# Side-chain edits in a minibinder against a DUF192 protein

The target was a DUF192 domain-containing protein from Xanthomonadales, or possibly one domain of it: MRVGGIYRDDQCVVPCVWRAASWWERARGLLGRPALRQGEGLLIEPCASVHTFWMGYPIDLAFLDADDRVVRTCTGVLPWRARASRGACKTLELPVGALEALSLAPGDQCTWQAS

The starting binder had 92 residues: SLEARMAEQARSARRVGRNASGLLRRGAFTPAEMREFKRLLGRVVRAAASFAREFVEEGKEDQPPTEEQFRRMSTPFNALRDHVERVVRRAQ

In silico complex, binder last:
Amino acid sequence: MRVGGIYRDDQCVVPCVWRAASWWERARGLLGRPALRQGEGLLIEPCASVHTFWMGYPIDLAFLDADDRVVRTCTGVLPWRARASRGACKTLELPVGALEALSLAPGDQCTWQAS
Amino acid sequence: SLEARMAEQARSARRVGRNASGLLRRGAFTPAEMREFKRLLGRVVRAAASFAREFVEEGKEDQPPTEEQFRRMSTPFNALRDHVERVVRRAQ
Repeated sequence: MRVGGIYRDDQCVVPCVWRAASWWERARGLLGRPALRQGEGLLIEPCASVHTFWMGYPIDLAFLDADDRVVRTCTGVLPWRARASRGACKTLELPVGALEALSLAPGDQCTWQAS
Repeated sequence: SLEARMAEQARSARRVGRNASGLLRRGAFTPAEMREFKRLLGRVVRAAASFAREFVEEGKEDQPPTEEQFRRMSTPFNALRDHVERVVRRAQ
């Protein structure tokens, strides 16, 4: 799985963000994994909807369009739920509380860069 | 309760994910076991996608699953879990 950071205004706001590199790594995200720690994230592309089935903890979500602009945020999404956003083509999963801590909001442009 | 069963499934899913990842790294699946693993995983993926679509389209984003919805999701997951556990035991 490739690792990088999420940058806003040329500042690294989430330093450890994974992207799936293999078919299994992409599929494994559906079966839950250890909770993301602060400073970590998971970027899924292509993706306009996310479910939290089989997860044991809540998460924060940001939906991004093709220009890396946030089009929707969802805070504290409980296990066994689903969220989607028309116009999104990728999603950023974050630990609960991260959206508030970063003041990440619709309109922000957030770009992943490989480490 | 349903919540307790959901939490148990989440713990089981983490274990299945770890075990399957280990088997894949070691190349421990026989060809037949790999075909069955992919088939069962495909069923889980399709069930989850179908259910997520229902939740979003029906405006139920904040509602927990019903007992029936949980069973519809857990049945294919349990089959995948059982297969992975069988392969782990064989490969020991």

The site on the target was largely aromatic and nonpolar, with W23, W24, L30 and L31 in helices and F53, W54 and W80 in loops. Three binder helices covered these residues, while a binder loop met target R72, R81 and R83. Structures and outcomes alike were computed, and none was confirmed by experiment.

Each mutant was made from the best design so far, called the parent, and compared with it. Below, residues belong to the binder unless assigned to the target.

1. With E61→W, predicted binding was weaker. The loop glutamate had formed salt bridges with target R72 and R83. Tryptophan lay against both and kept the backbone hydrogen bond to target R83, but its packing apparently did not make up for the lost charge pairing.

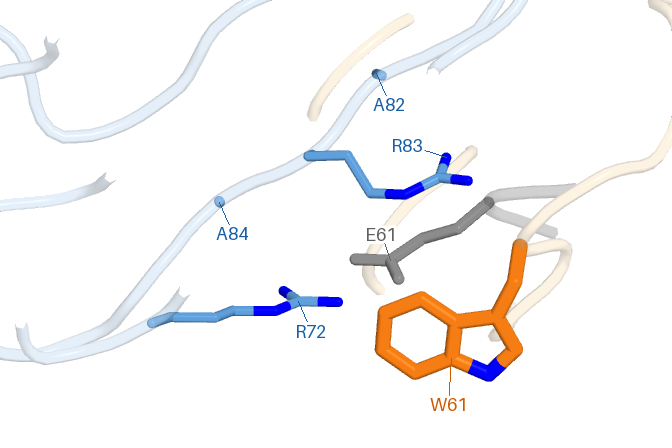
E61→W beside target R72 and R83, with the old side chain gray, the new one orange and target residues blue. Each close-up shows one of several predicted models, with close polar atoms joined by dashes; a bond that most other predictions lack is treated as absent in the text.

2. The mutant carrying E61→I and M73→I was predicted to bind far worse. Position 61 again lost both salt bridges, while I73 in helix 3 still touched target F53, W54 and W80. Lost charge and a β-branched side chain in a helix may both have contributed.

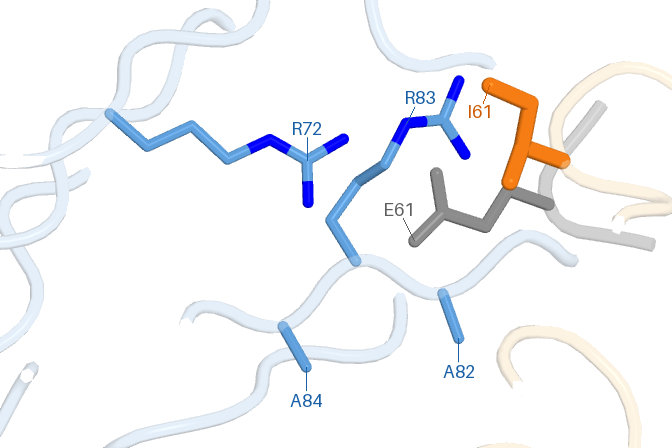
E61→I beside target R72 and R83.

3. M6→P weakened predicted binding. Proline touched target W80 as methionine had, but nearby A10 lost contact with target W54. Proline lacks the amide hydrogen used in helical hydrogen bonds and may have distorted helix 1.

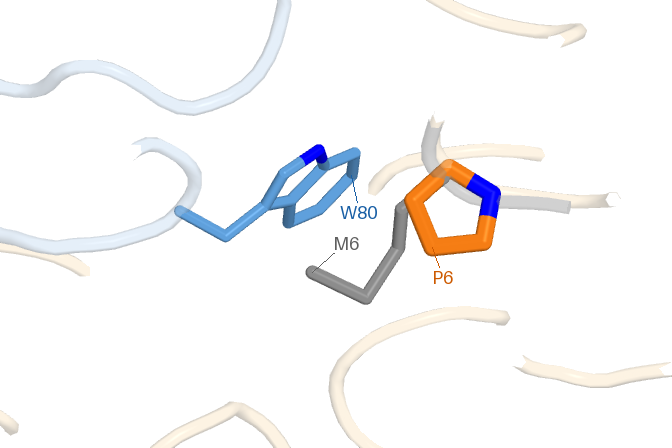
M6→P next to target W80.

4. F37→M left predicted binding about the same, and the parent was kept. In helix 2, phenylalanine had touched target W23 and W24, whereas methionine reached only the former. An aromatic ring seemed dispensable here.

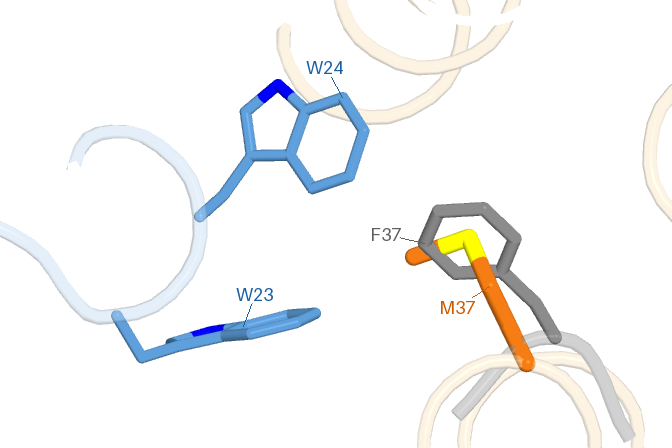
F37→M with target W23 and W24.

5. After K38→E, predicted binding was essentially unchanged, and the edit was dropped. Lysine in helix 2 had rested against target W23, while glutamate found no lasting partner. Either that contact mattered little, or new contacts from F55 to target F53 and A82 offset its loss.

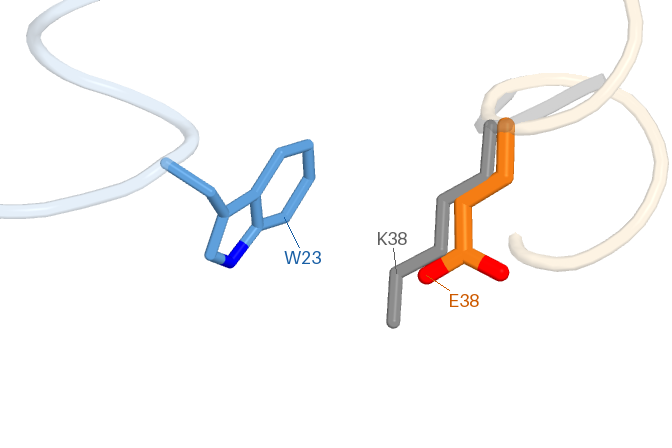
K38→E near target W23.

6. A48→Y made predicted binding much weaker. Alanine in helix 2 had fitted against target H51, F53 and W54. Tyrosine added contact with target L30 and a hydrogen bond to target W54, but Q9 lost its hydrogen bond to that tryptophan and V44 lost its packing there. The large ring probably crowded a close-fitting region.

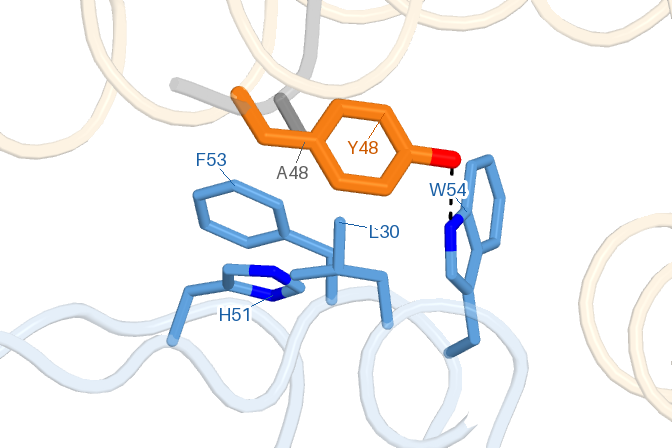
A48→Y among target L30, H51, F53 and W54.

7. The G17→V mutant was predicted to bind better and became the parent. Glycine in helix 1 had only grazed target W24 and R28, whereas valine packed against target R28 and L31. Although a few neighboring contacts were lost, valine plausibly filled a gap with nonpolar surface, and replacing glycine may also have steadied the helix.

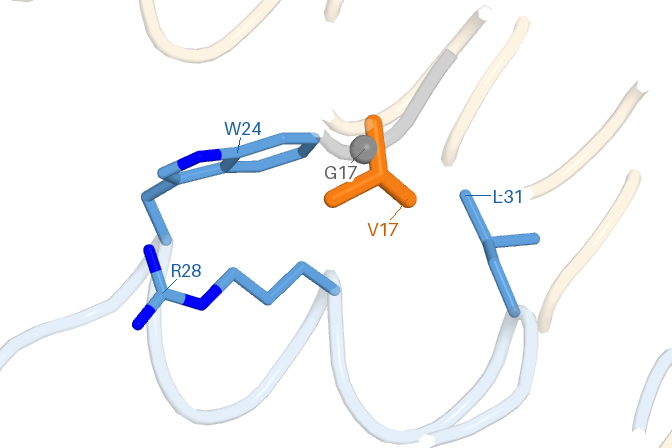
G17→V with target W24, R28 and L31.

8. Together, V45→R and M73→L gave stronger predicted binding, and both were carried forward. Their partners did not change: target L30 for position 45 in helix 2, and target F53, W54 and W80 for position 73. Elsewhere, V44 gained contact with target L30 and F55 with target R81, while other contacts lapsed. Leucine may have suited the aromatic cluster, but neither edit was tested alone.

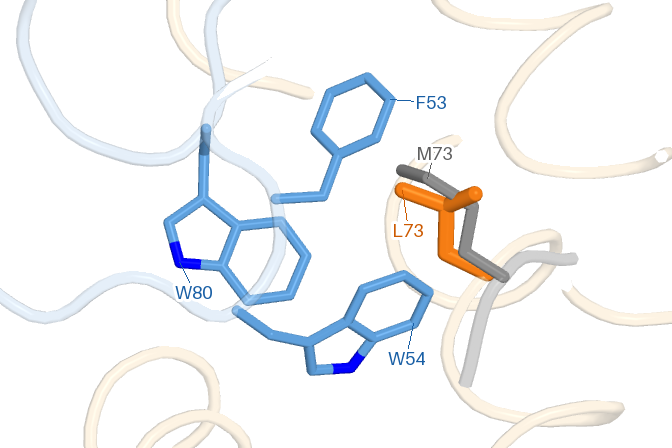
M73→L among target F53, W54 and W80.

9. With L24→Y and V44→F, the binder was predicted to bind far worse. Y24 in helix 1 still met target W23 and W24, and F44 in helix 2 added target L31 to its contacts with target L30 and W54. However, S21 lost its hydrogen bond to target W24. One or both rings may have been too bulky to preserve the fit.

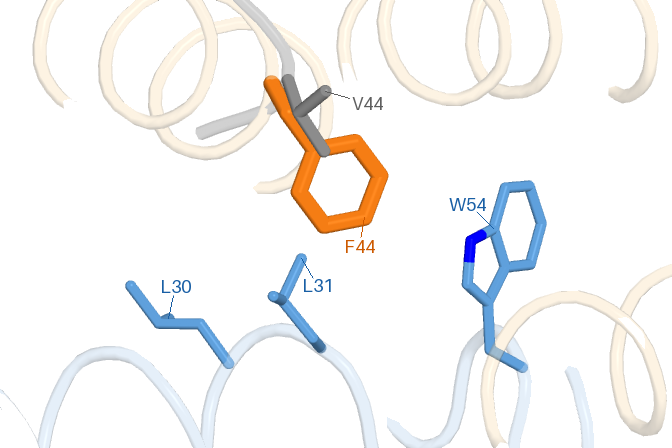
V44→F beside target L30, L31 and W54.

10. V56→I with S74→A made little difference to predicted binding, so the parent stood. Isoleucine in helix 2 covered target A82, R83 and A84 just as valine had. Position 74 in helix 3 made no persistent contact as either serine or alanine.

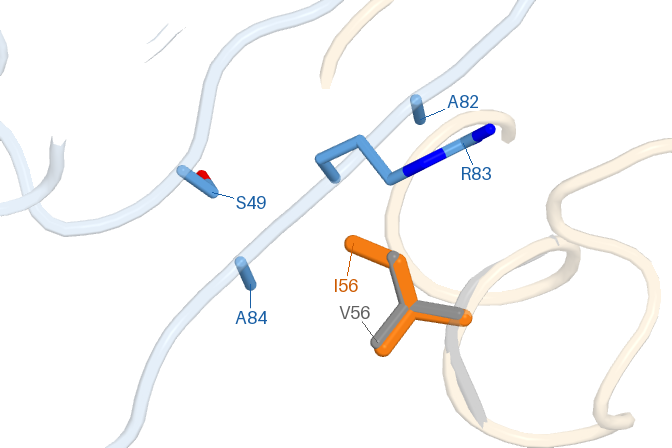
V56→I with target S49, A82, R83 and A84.

11. Predicted binding held level with S21→T and Q63→E, and neither was kept. Threonine, which also bears a hydroxyl, preserved the hydrogen bond from helix 1 to target W24. Loop residue 63 only brushed target W80 and R81 in either form, so its new charge apparently went unused.

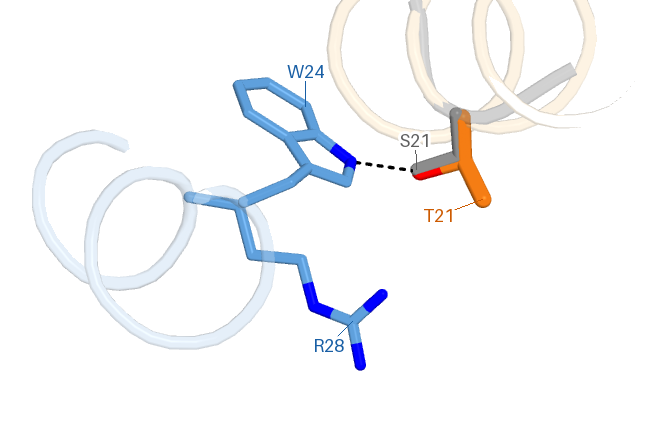
S21→T near target W24 and R28.

12. The loop edits D62→I and P64→L weakened predicted binding. Aspartate had made a salt bridge with target R83 and a backbone hydrogen bond to target R81, against which proline had packed. Both replacements scarcely reached target R81. E61 also lost its salt bridge with target R72 and its backbone hydrogen bond to target R83, suggesting that the loop had shifted.

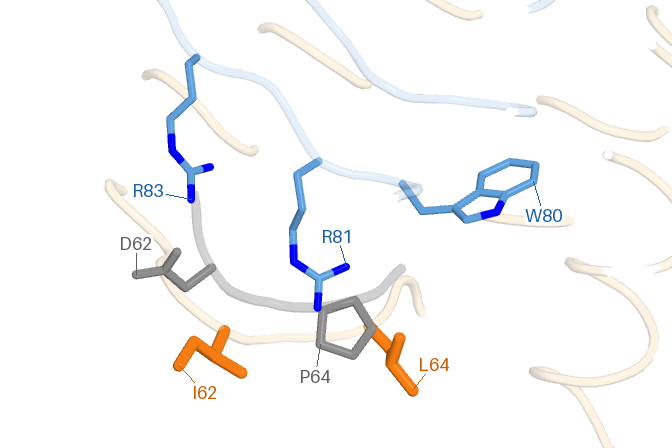
D62→I and P64→L with target W80, R81 and R83.

13. A mutant combining E61→Y and F77→L was predicted to bind worse. Tyrosine kept the packing and backbone hydrogen bond to target R83 but gave up both salt bridges. In helix 3, phenylalanine had spanned target L31 and W54, while leucine reached only the tryptophan. Either loss could have been responsible.

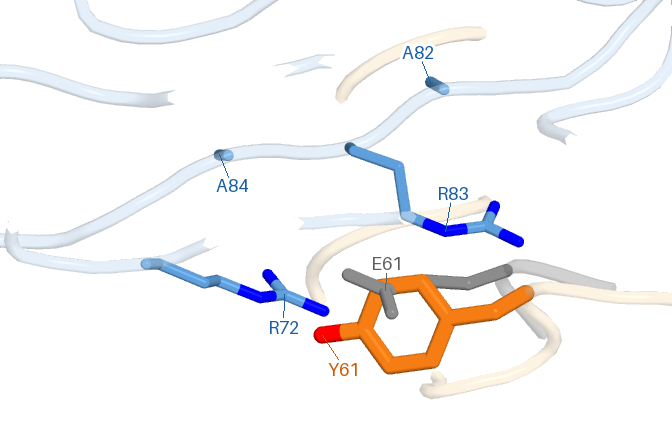
E61→Y beside target R72 and R83.

14. S21→T alone left predicted binding about where it was and was not adopted. The hydrogen bond to target W24 again survived. Serine and threonine thus seemed interchangeable, which implied that Q63→E had also done little in mutant 11.

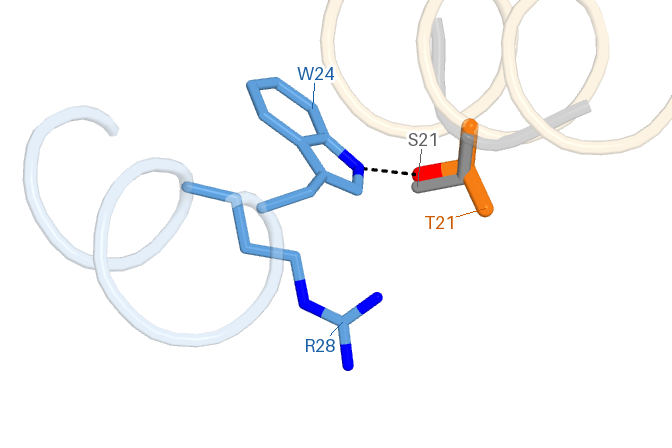
S21→T with target W24 and R28.

15. With R45→G and E61→Y, predicted binding roughly matched that of the parent, which was retained. Glycine nearly lost contact with target L30, and tyrosine again lacked the salt bridges. Y61, however, added a backbone hydrogen bond to target R81 that may have compensated. The contacts did not fully explain this tolerance, which cast some suspicion on F77→L in mutant 13.

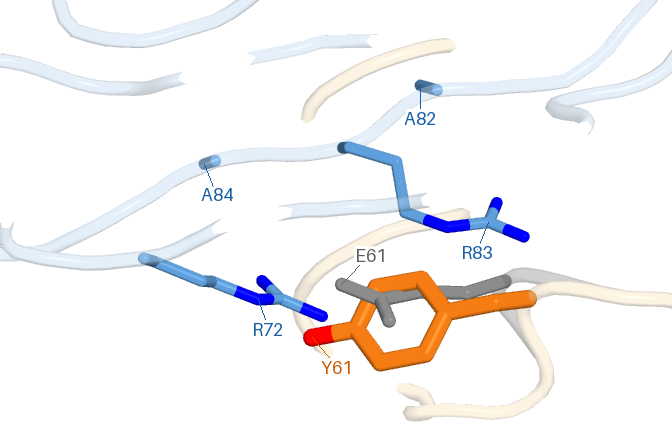
E61→Y with target R72, A82, R83 and A84.

16. Predicted binding was weaker after M6→I and V56→I. Both positions kept their partners, but Q9 lost contact with target W80 and A10 with target W54. Since V56→I had been tolerated in mutant 10, β-branching at position 6 was the likelier cause. Proline there had disturbed the same A10 contact.

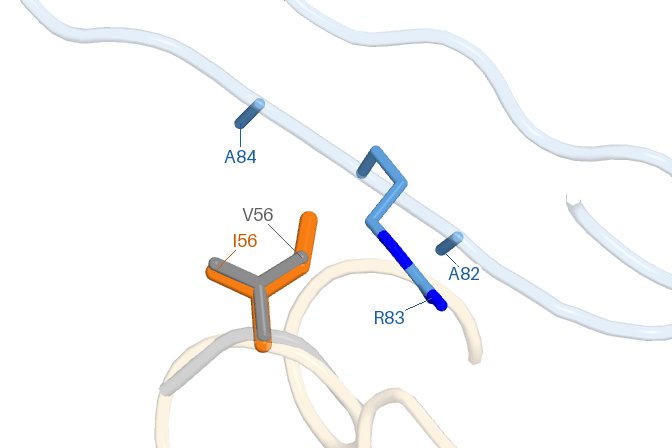
V56→I against target A82, R83 and A84.

17. F55→L strengthened predicted binding, and this mutant became the parent. Phenylalanine in helix 2 had leaned on target R81, whereas leucine met target F53 and A82. The smaller side chain probably settled more easily against this nonpolar pair.

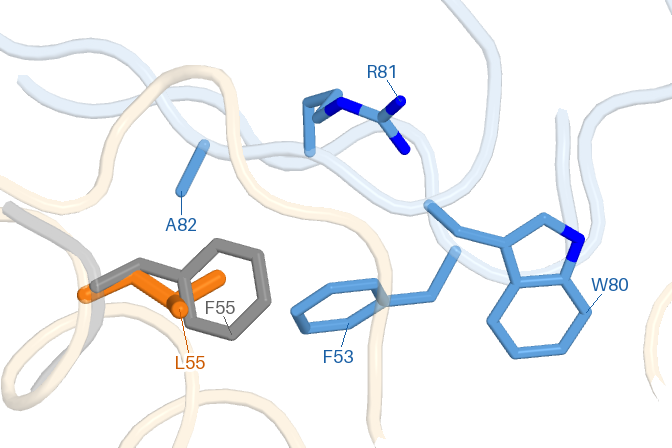
F55→L among target F53, W80, R81 and A82.

18. The mutant with A10→V and F77→I was predicted to bind worse. Position 10 in helix 1 extended its reach from target W54 to target M55 and G56 as well, and I77 still touched target L31 and W54. The contacts offered no clear explanation, although both edits put β-branched residues, which are poorer helix formers, into helices.

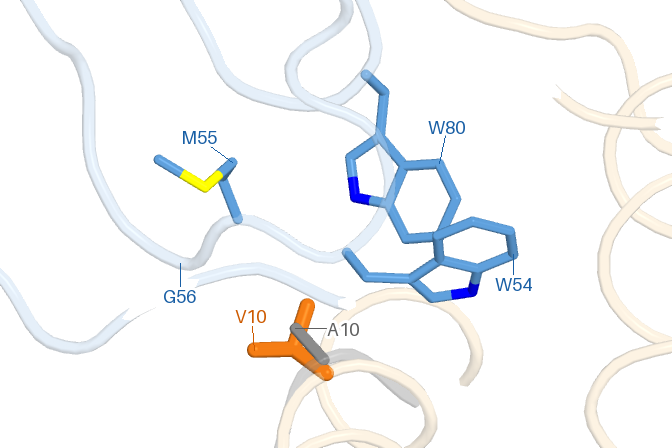
A10→V beside target W54, M55 and G56.

The best design was mutant 17, which carried G17→V, V45→R, F55→L and M73→L. Its interface was modelled with confidence, and it was predicted to bind far better than the starting binder.

Its sequence was: SLEARMAEQARSARRVVRNASGLLRRGAFTPAEMREFKRLLGRVRRAAASFARELVEEGKEDQPPTEEQFRRLSTPFNALRDHVERVVRRAQ

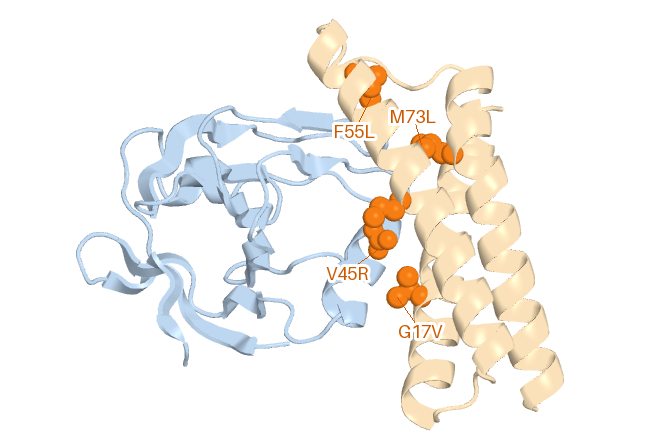
The final complex, with the target pale blue, the binder pale orange and side chains that differ from the start as orange spheres.

Against this target, the predictions favored medium-sized aliphatic side chains on the nonpolar surface: V17 against target R28 and L31, L55 against target F53 and A82, and L73, tested only alongside R45, among target F53, W54 and W80. They also favored keeping methionine at 6, a small residue at 48 and, less certainly, phenylalanine at 77. Polar support came from Q9 and from serine or threonine at 21, hydrogen bonded to target W54 and W24 respectively. The loop facing the target's arginines was best left with E61, D62 and P64, although one mutant tolerated tyrosine at 61.

Positions 37, 38, 56, 63 and 74 accepted the replacements tried without predicted gain. The predictions argued against proline at 6 and a large ring at 48 and, from paired edits only, against aromatic bulk at 24 and 44, nonpolar replacements at 62 and 64, and β-branched residues at 6, 10, 73 and 77. Overall, they favored side chains that fitted the available space over those that merely touched more of the target.